Engineer: The target is the putative nitrogen regulatory IIA protein (Enzyme IIA-ntr) from Lentisphaera: MNLINYIDRQRVIFLEANEINSALEEMVEASREKVNNSDNFLQALINREELMSTGFGFGIAYPHAKTPDIDEFFITIGISKAGIDWKSFDQKDAQLIFMIGGPDGQQDIYLKLLAGLSSFLKNSQLHDQLTNFCEDIDSFYQFIVKNLN

The starting antibody Fv, numbered sequentially along each chain, is: VH: EVQLVESGPALVKPTQTLTLTCSFSGFSLNKEFSNFSWIRQPPGKALEWLALIATIDGAEYITYSSSLKTRLTISKDTSKSQVVLTMTNMDPVDTATYYCARGRLLNTLLLFGFDLWGRGTLVTVSS VL: QPVLTQPPSASGTPGQRVTISCSGSSSSLGFYIISWYQQVPGTAPKLLIYGNNIRPSGVPDRFSGSKSATSASLAISGLQSEDEADYYCAALDGSFGSSVVFGGGTKLTVL

Analyst: The structures and the effects of every swap are computed predictions, not measurements.

Engineer: With H: and L: marking the binder's heavy and light chains, and target residues unprefixed, would H:Phe33Leu/H:Leu106Ile/L:Phe31Leu/L:Asp93Arg mature affinity?

Analyst: No, it sharply erodes predicted affinity. Beforehand, H:Phe33 rests on Arg48, Leu51 and Met52, L:Phe31 lies against Phe58, Lys122 and His127, and L:Asp93 forms a salt bridge with Lys122. The variant cannot be placed reliably, so I can only infer that losing two rings and reversing a charge is costly. The starting design stays.

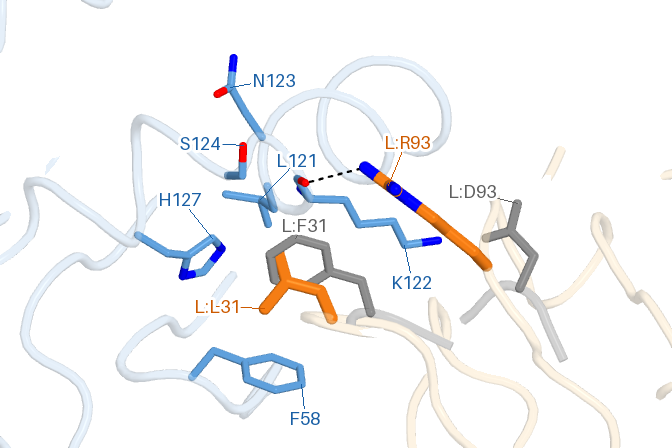
L:Phe31Leu/L:Asp93Arg near Phe58, Lys122 and His127, with old side chains gray, new ones orange and target residues blue. Each close-up shows one of several predicted models, with close polar atoms joined by dashes; the text goes by what most predictions agree on, which may be fewer bonds.

Engineer: Is H:Leu106Val/L:Gly30Arg predicted to strengthen or weaken binding?

Analyst: It is predicted to strengthen it, and becomes the best design so far. In CDR-L1, the glycine has no lasting contact, whereas arginine reaches Asp128 to form a salt bridge. Neighbouring L:Phe31 adds Asn123, though H:Ile56 leaves Leu111. H:Val106 remains marginal, so the charge pair is the likelier contributor, but neither swap is tested alone.

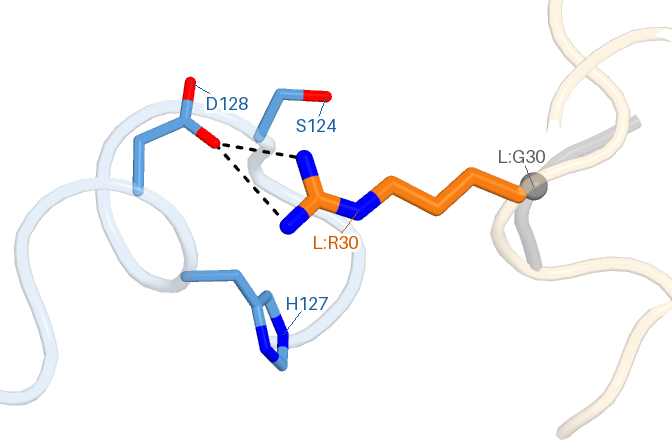
L:Gly30Arg with target Ser124, His127 and Asp128.

Engineer: Is complex formation favoured or disfavoured by H:Val106Met/L:Phe31Ser?

Analyst: Disfavoured, in the prediction. L:Phe31 spans Phe58, Lys122, Asn123, Ser124 and His127, while little serine only grazes Lys122. The methionine reaches Phe89, but H:Leu110 and L:Ile33 come away from that ring, so it probably offers little compensation.

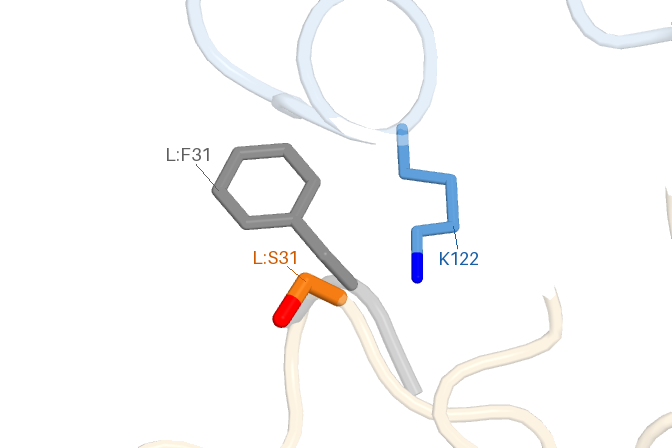
L:Phe31Ser beside Lys122, with the old binder overlaid on the new pose.

Engineer: Should H:Asn30Ser/H:Asn107Gly/H:Leu109Pro/L:Arg30Gly bind worse than the best design so far?

Analyst: Yes, it is expected to bind far worse. Removing L:Arg30 gives up the Asp128 salt bridge, and H:Asp57 loses its hydrogen bond and packing with Tyr110. H:Pro109 gains Tyr62, but adding flexible glycine and restrictive proline may reshape CDR-H3.

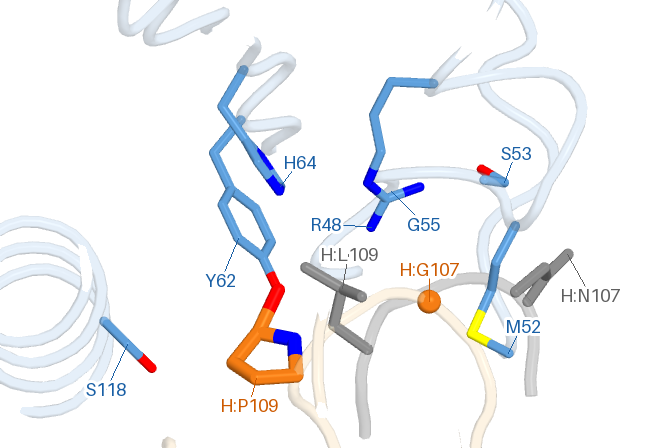
H:Asn107Gly/H:Leu109Pro near Met52, Ser53, Gly55 and Tyr62.

Engineer: Is H:Asn107Pro/L:Gly94Asn worth synthesizing for tighter binding?

Analyst: No, predicted binding is worse. Both positions go from glancing to closer contact: proline settles on Met52 and Ser53, and asparagine lies against Phe56 and hydrogen-bonds to its backbone. H:Leu110 loses Phe56, but the contacts do not clearly explain the decline.

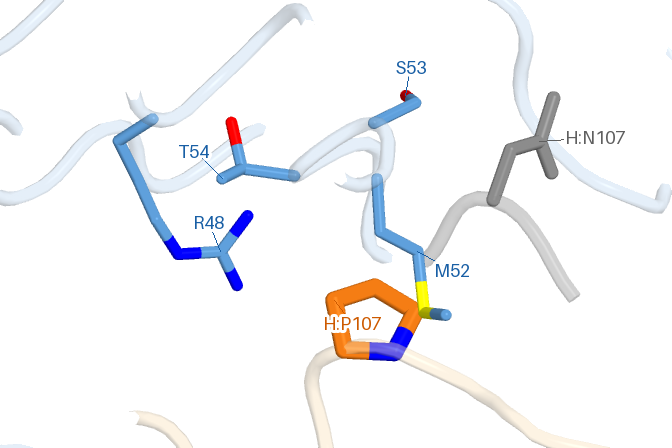
H:Asn107Pro near Met52 and Ser53, with the old binder overlaid on the new pose.

Engineer: Does L:Phe31Trp/L:Ile33Leu bind more tightly or more loosely?

Analyst: More loosely, as modelled. Tryptophan keeps Phe58, Lys122 and His127 and hydrogen-bonds to the Lys122 backbone, but drops Asn123 and Ser124. L:Leu33 still meets Phe89, and H:Ile56 regains Leu111. The larger ring may fit this patch less well.

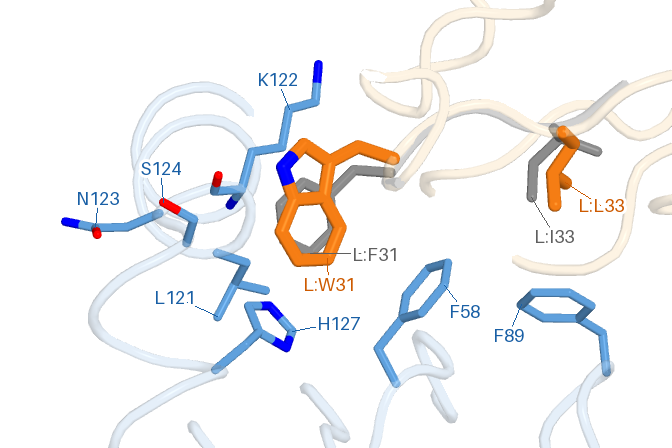
L:Phe31Trp/L:Ile33Leu with Phe58, Phe89, Lys122 and His127.

Engineer: Would H:Asn30Ser/H:Gly113Leu/L:Gly94Pro/L:Phe96Leu count as affinity-maturing?

Analyst: Yes, predicted affinity improves, and all four swaps carry forward. In CDR-L3, proline rests on Phe56, which glycine only brushes, and may also steady the loop. L:Leu96 preserves the hydrophobic contacts with Leu114 and Ala115, while its backbone gains a hydrogen bond to Ser118. Neither heavy-chain position holds a target contact, and H:Phe112 loses Phe89. The credit belongs to the step as a whole.

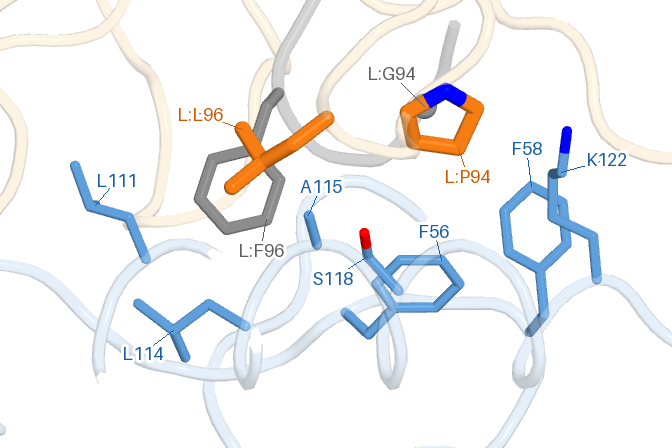
L:Gly94Pro/L:Phe96Leu with Phe56, Leu114, Ala115 and Ser118.

Engineer: Should L:Asn52Met/L:Pro94Asn strengthen or weaken binding?

Analyst: It is predicted to weaken it greatly. L:Asn94 again adds a hydrogen bond to the Phe56 backbone, and the CDR-L2 swap trades faint contact with Phe89 for Asp90. Elsewhere, H:Phe33 loses Arg48 and Met52, and H:Asp57 no longer packs against Arg48, suggesting the binder sits differently.

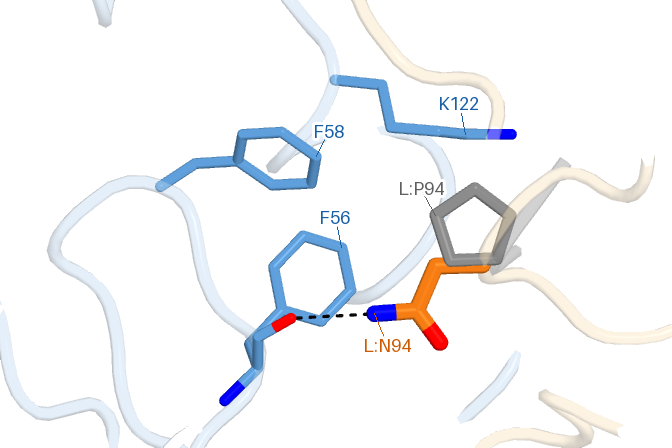
L:Pro94Asn beside Phe56, Phe58 and Lys122.

Engineer: Does H:Thr108Pro/L:Phe31Leu favour or disfavour the complex?

Analyst: The modelled complex is strongly disfavoured. H:Thr108 hydrogen-bonds to Arg48 and Tyr62 and touches His64, while proline, lacking a hydroxyl, keeps only Tyr62. L:Leu31 gives up Asn123 and Ser124, and H:Tyr61 leaves Leu111. Either swap could be responsible.

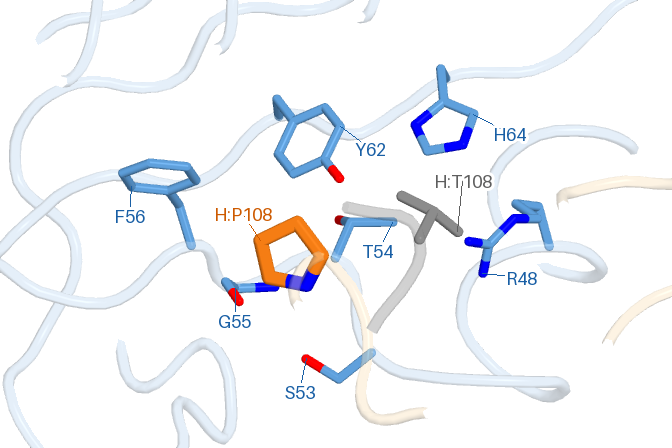
H:Thr108Pro with Arg48, Tyr62 and His64.

Engineer: In deciding what to keep, should I expect H:Glu60Pro/L:Ile54Leu to bind worse?

Analyst: No, it is predicted to bind better, and becomes the best design so far. In CDR-H2, glutamate skims Leu111, and proline skims both Leu111 and Gln107. L:Leu54 only brushes Phe89, as isoleucine does. These contacts do not explain the gain, though proline might stabilize a useful loop shape.

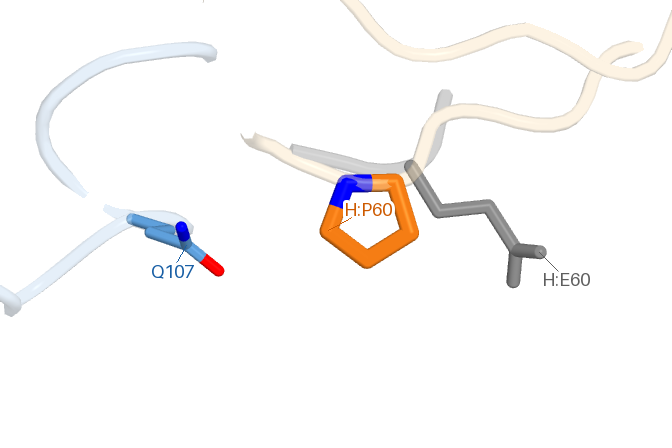
H:Glu60Pro beside Gln107.

Engineer: If I want tighter binding, is H:Glu32Leu/L:Leu96Glu worth making?

Analyst: No, it is expected to bind far worse. L:Leu96 covers Leu111, Leu114 and Ala115 and bonds to Ser118. Glutamate retains only Ala115, and its charge probably suits that hydrophobic helix face poorly. H:Leu32 has less contact with Leu51 than H:Glu32 does, H:Phe33 loses Leu51, and CDR-H3 loses hydrogen bonds to Tyr62 and Arg48.

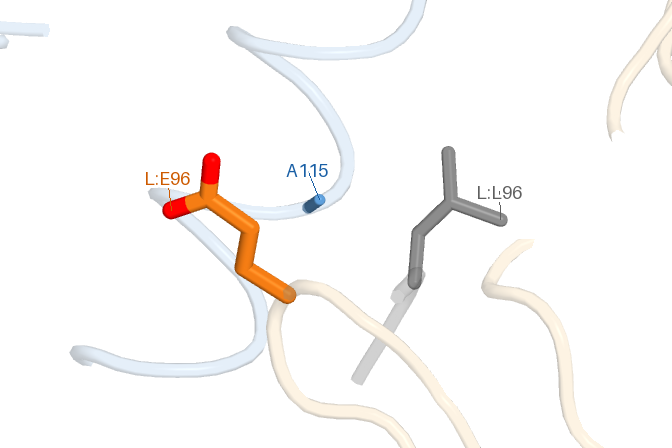
L:Leu96Glu beside Ala115, with the old binder overlaid on the new pose.

Engineer: Does H:Phe33Met/H:Tyr61His strengthen or weaken binding?

Analyst: It greatly weakens predicted binding. Methionine keeps Met52 but not the ring's other partners, Arg48 and Leu51. The smaller histidine loses tyrosine's contact with Leu111. H:Ala59 also leaves Leu111, and hydrogen bonds to Gln107 and Gly55 disappear, so the original rings may help seat the heavy chain.

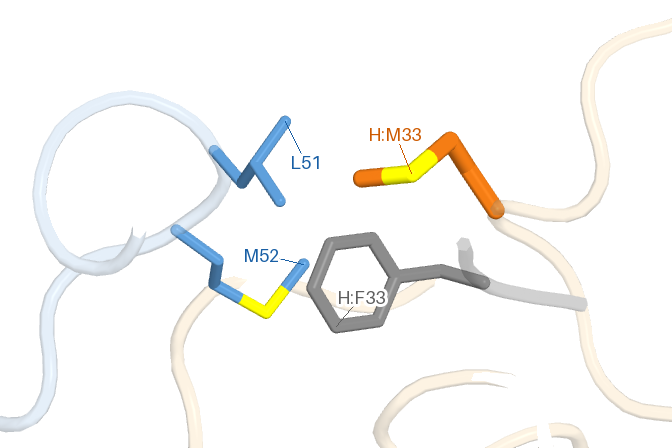
H:Phe33Met near Leu51 and Met52, with the old binder overlaid on the new pose.

Engineer: Is association favoured or disfavoured by L:Phe31Thr/L:Pro94Ile?

Analyst: It is computed to be disfavoured. Isoleucine reaches Phe58 as well as Phe56, but threonine keeps only Lys122 from the ring's broad patch. CDR-H3 gains hydrogen bonds to Tyr62 while losing contacts with Met52 and Gly55. The additions apparently cannot offset the losses.

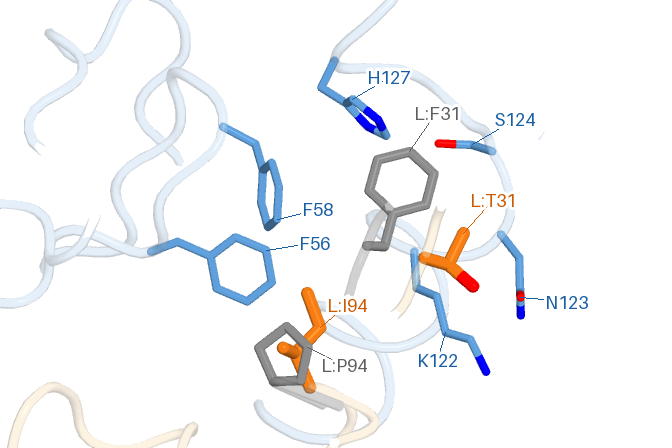
L:Phe31Thr/L:Pro94Ile with Phe56, Phe58, Lys122 and His127.

Engineer: Does H:Ile56Leu/H:Thr108Ala hold the target more tightly or more loosely?

Analyst: More loosely, by prediction. H:Leu56 keeps the Leu111 contact. Alanine still lies on Tyr62, adds Thr54 and makes backbone hydrogen bonds to Ser53 and Tyr62, but threonine's bond to Arg48 is gone. That bond may matter more than its replacements.

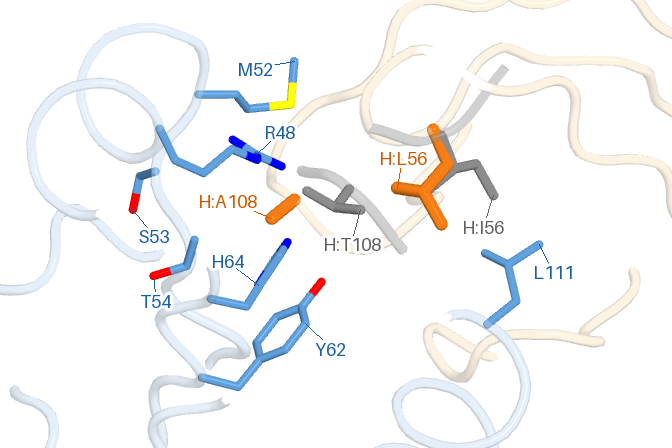
H:Ile56Leu/H:Thr108Ala with Arg48, Ser53, Tyr62 and Leu111.

Engineer: Would H:Leu109Phe/L:Ser95Leu be an affinity-maturing step?

Analyst: No, it erodes predicted affinity. Phenylalanine meets the same Phe56 and Tyr62 as H:Leu109. L:Leu95 adds Phe56 but cannot reproduce serine's hydrogen bond to Lys122. H:Asn107 loses its Tyr62 bond and L:Phe31 leaves Phe58, perhaps because the extra bulk displaces them.

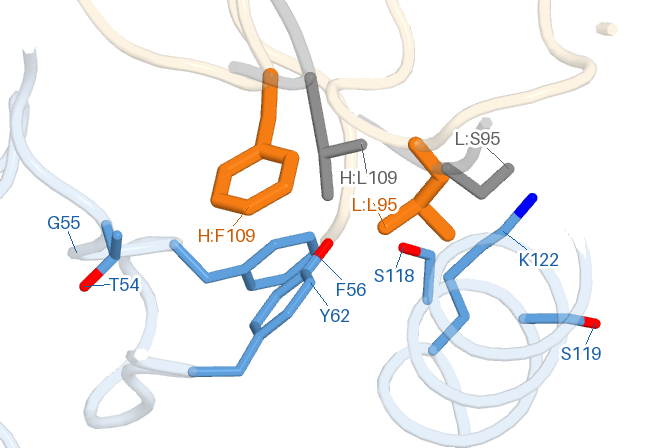
H:Leu109Phe/L:Ser95Leu near Phe56, Tyr62, Ser118 and Lys122.

Engineer: Is L:Phe31Tyr/L:Leu54Ile/L:Ser95Glu/L:Leu96Met expected to strengthen or weaken binding?

Analyst: It is expected to weaken it sharply. Glutamate forms a salt bridge with Lys122 and a hydrogen bond to Ser119, and L:Ile54 settles against Phe89. However, tyrosine retains only Lys122 and His127, methionine only Ala115, and CDR-H2 loses contacts with Gln107 and Leu111. The lost packing plausibly outweighs the new charge pair.

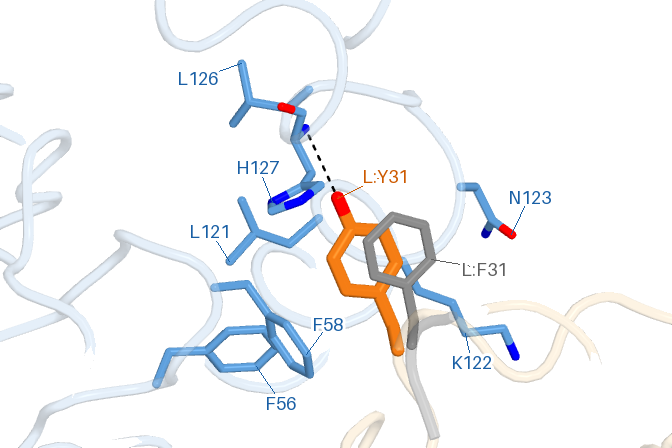
L:Phe31Tyr with Phe58, Lys122, Asn123 and His127.

Engineer: Is complex formation favoured or disfavoured by H:Phe33Leu/L:Phe31Asn/L:Leu54Gly/L:Pro94Gly?

Analyst: Strongly disfavoured, according to the prediction. The swaps remove the rings facing Met52 and Phe58 and the proline on Phe56, while two glycines may loosen the light-chain loops. No dependable bound arrangement emerges, so the new contacts are unknown.

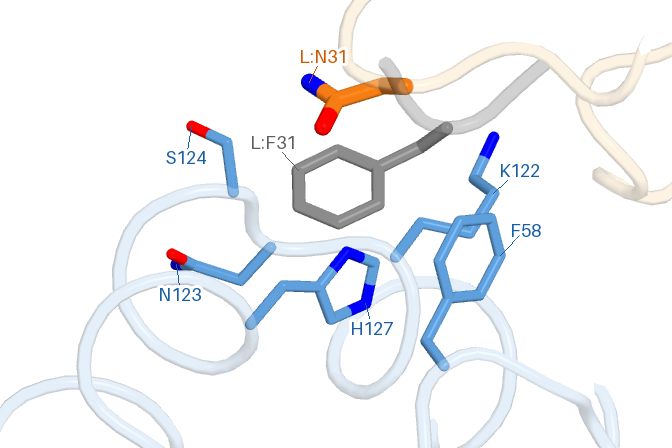
L:Phe31Asn near Phe58, Lys122 and His127.

Engineer: Which design is best overall?

Analyst: The one carrying H:Asn30Ser/H:Glu60Pro/H:Leu106Val/H:Gly113Leu/L:Gly30Arg/L:Ile54Leu/L:Gly94Pro/L:Phe96Leu. It is predicted to bind far better than the start, with a confidently modelled interface: VH: EVQLVESGPALVKPTQTLTLTCSFSGFSLSKEFSNFSWIRQPPGKALEWLALIATIDGAPYITYSSSLKTRLTISKDTSKSQVVLTMTNMDPVDTATYYCARGRLVNTLLLFLFDLWGRGTLVTVSS VL: QPVLTQPPSASGTPGQRVTISCSGSSSSLRFYIISWYQQVPGTAPKLLIYGNNLRPSGVPDRFSGSKSATSASLAISGLQSEDEADYYCAALDPSLGSSVVFGGGTKLTVL

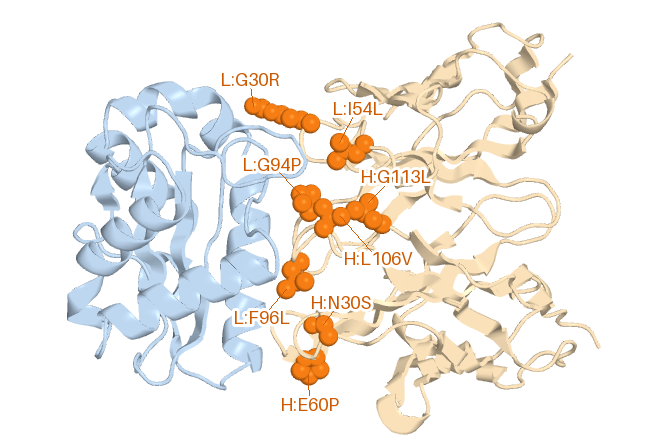
The whole final complex, with the target pale blue, the binder pale orange and side chains that differ from the start as orange spheres.

Engineer: What does this target want from a binder?

Analyst: The swaps all come in groups, so individual preferences are inferences. The predictions favour keeping two phenylalanines: H:Phe33 against Arg48, Leu51 and Met52, and L:Phe31 across Phe58, Lys122 and His127. Every step replacing either fares worse, even with tyrosine or tryptophan in place of L:Phe31. They also favour compact nonpolar residues in CDR-L3, with L:Pro94 on Phe56 and L:Leu96 on the helix bearing Leu111, Leu114 and Ala115. H:Tyr61 adds packing on Leu111, as H:Leu109 does on Phe56 and Tyr62.

Around these, they favour matched polar partners: L:Arg30 for Asp128, L:Asp93 and L:Ser95 for Lys122, and H:Asp57 and H:Thr108 for Arg48. They argue against putting a charge in place of L:Leu96, removing the hydroxyl of H:Thr108, or giving up established packing for an extra hydrogen bond or salt bridge.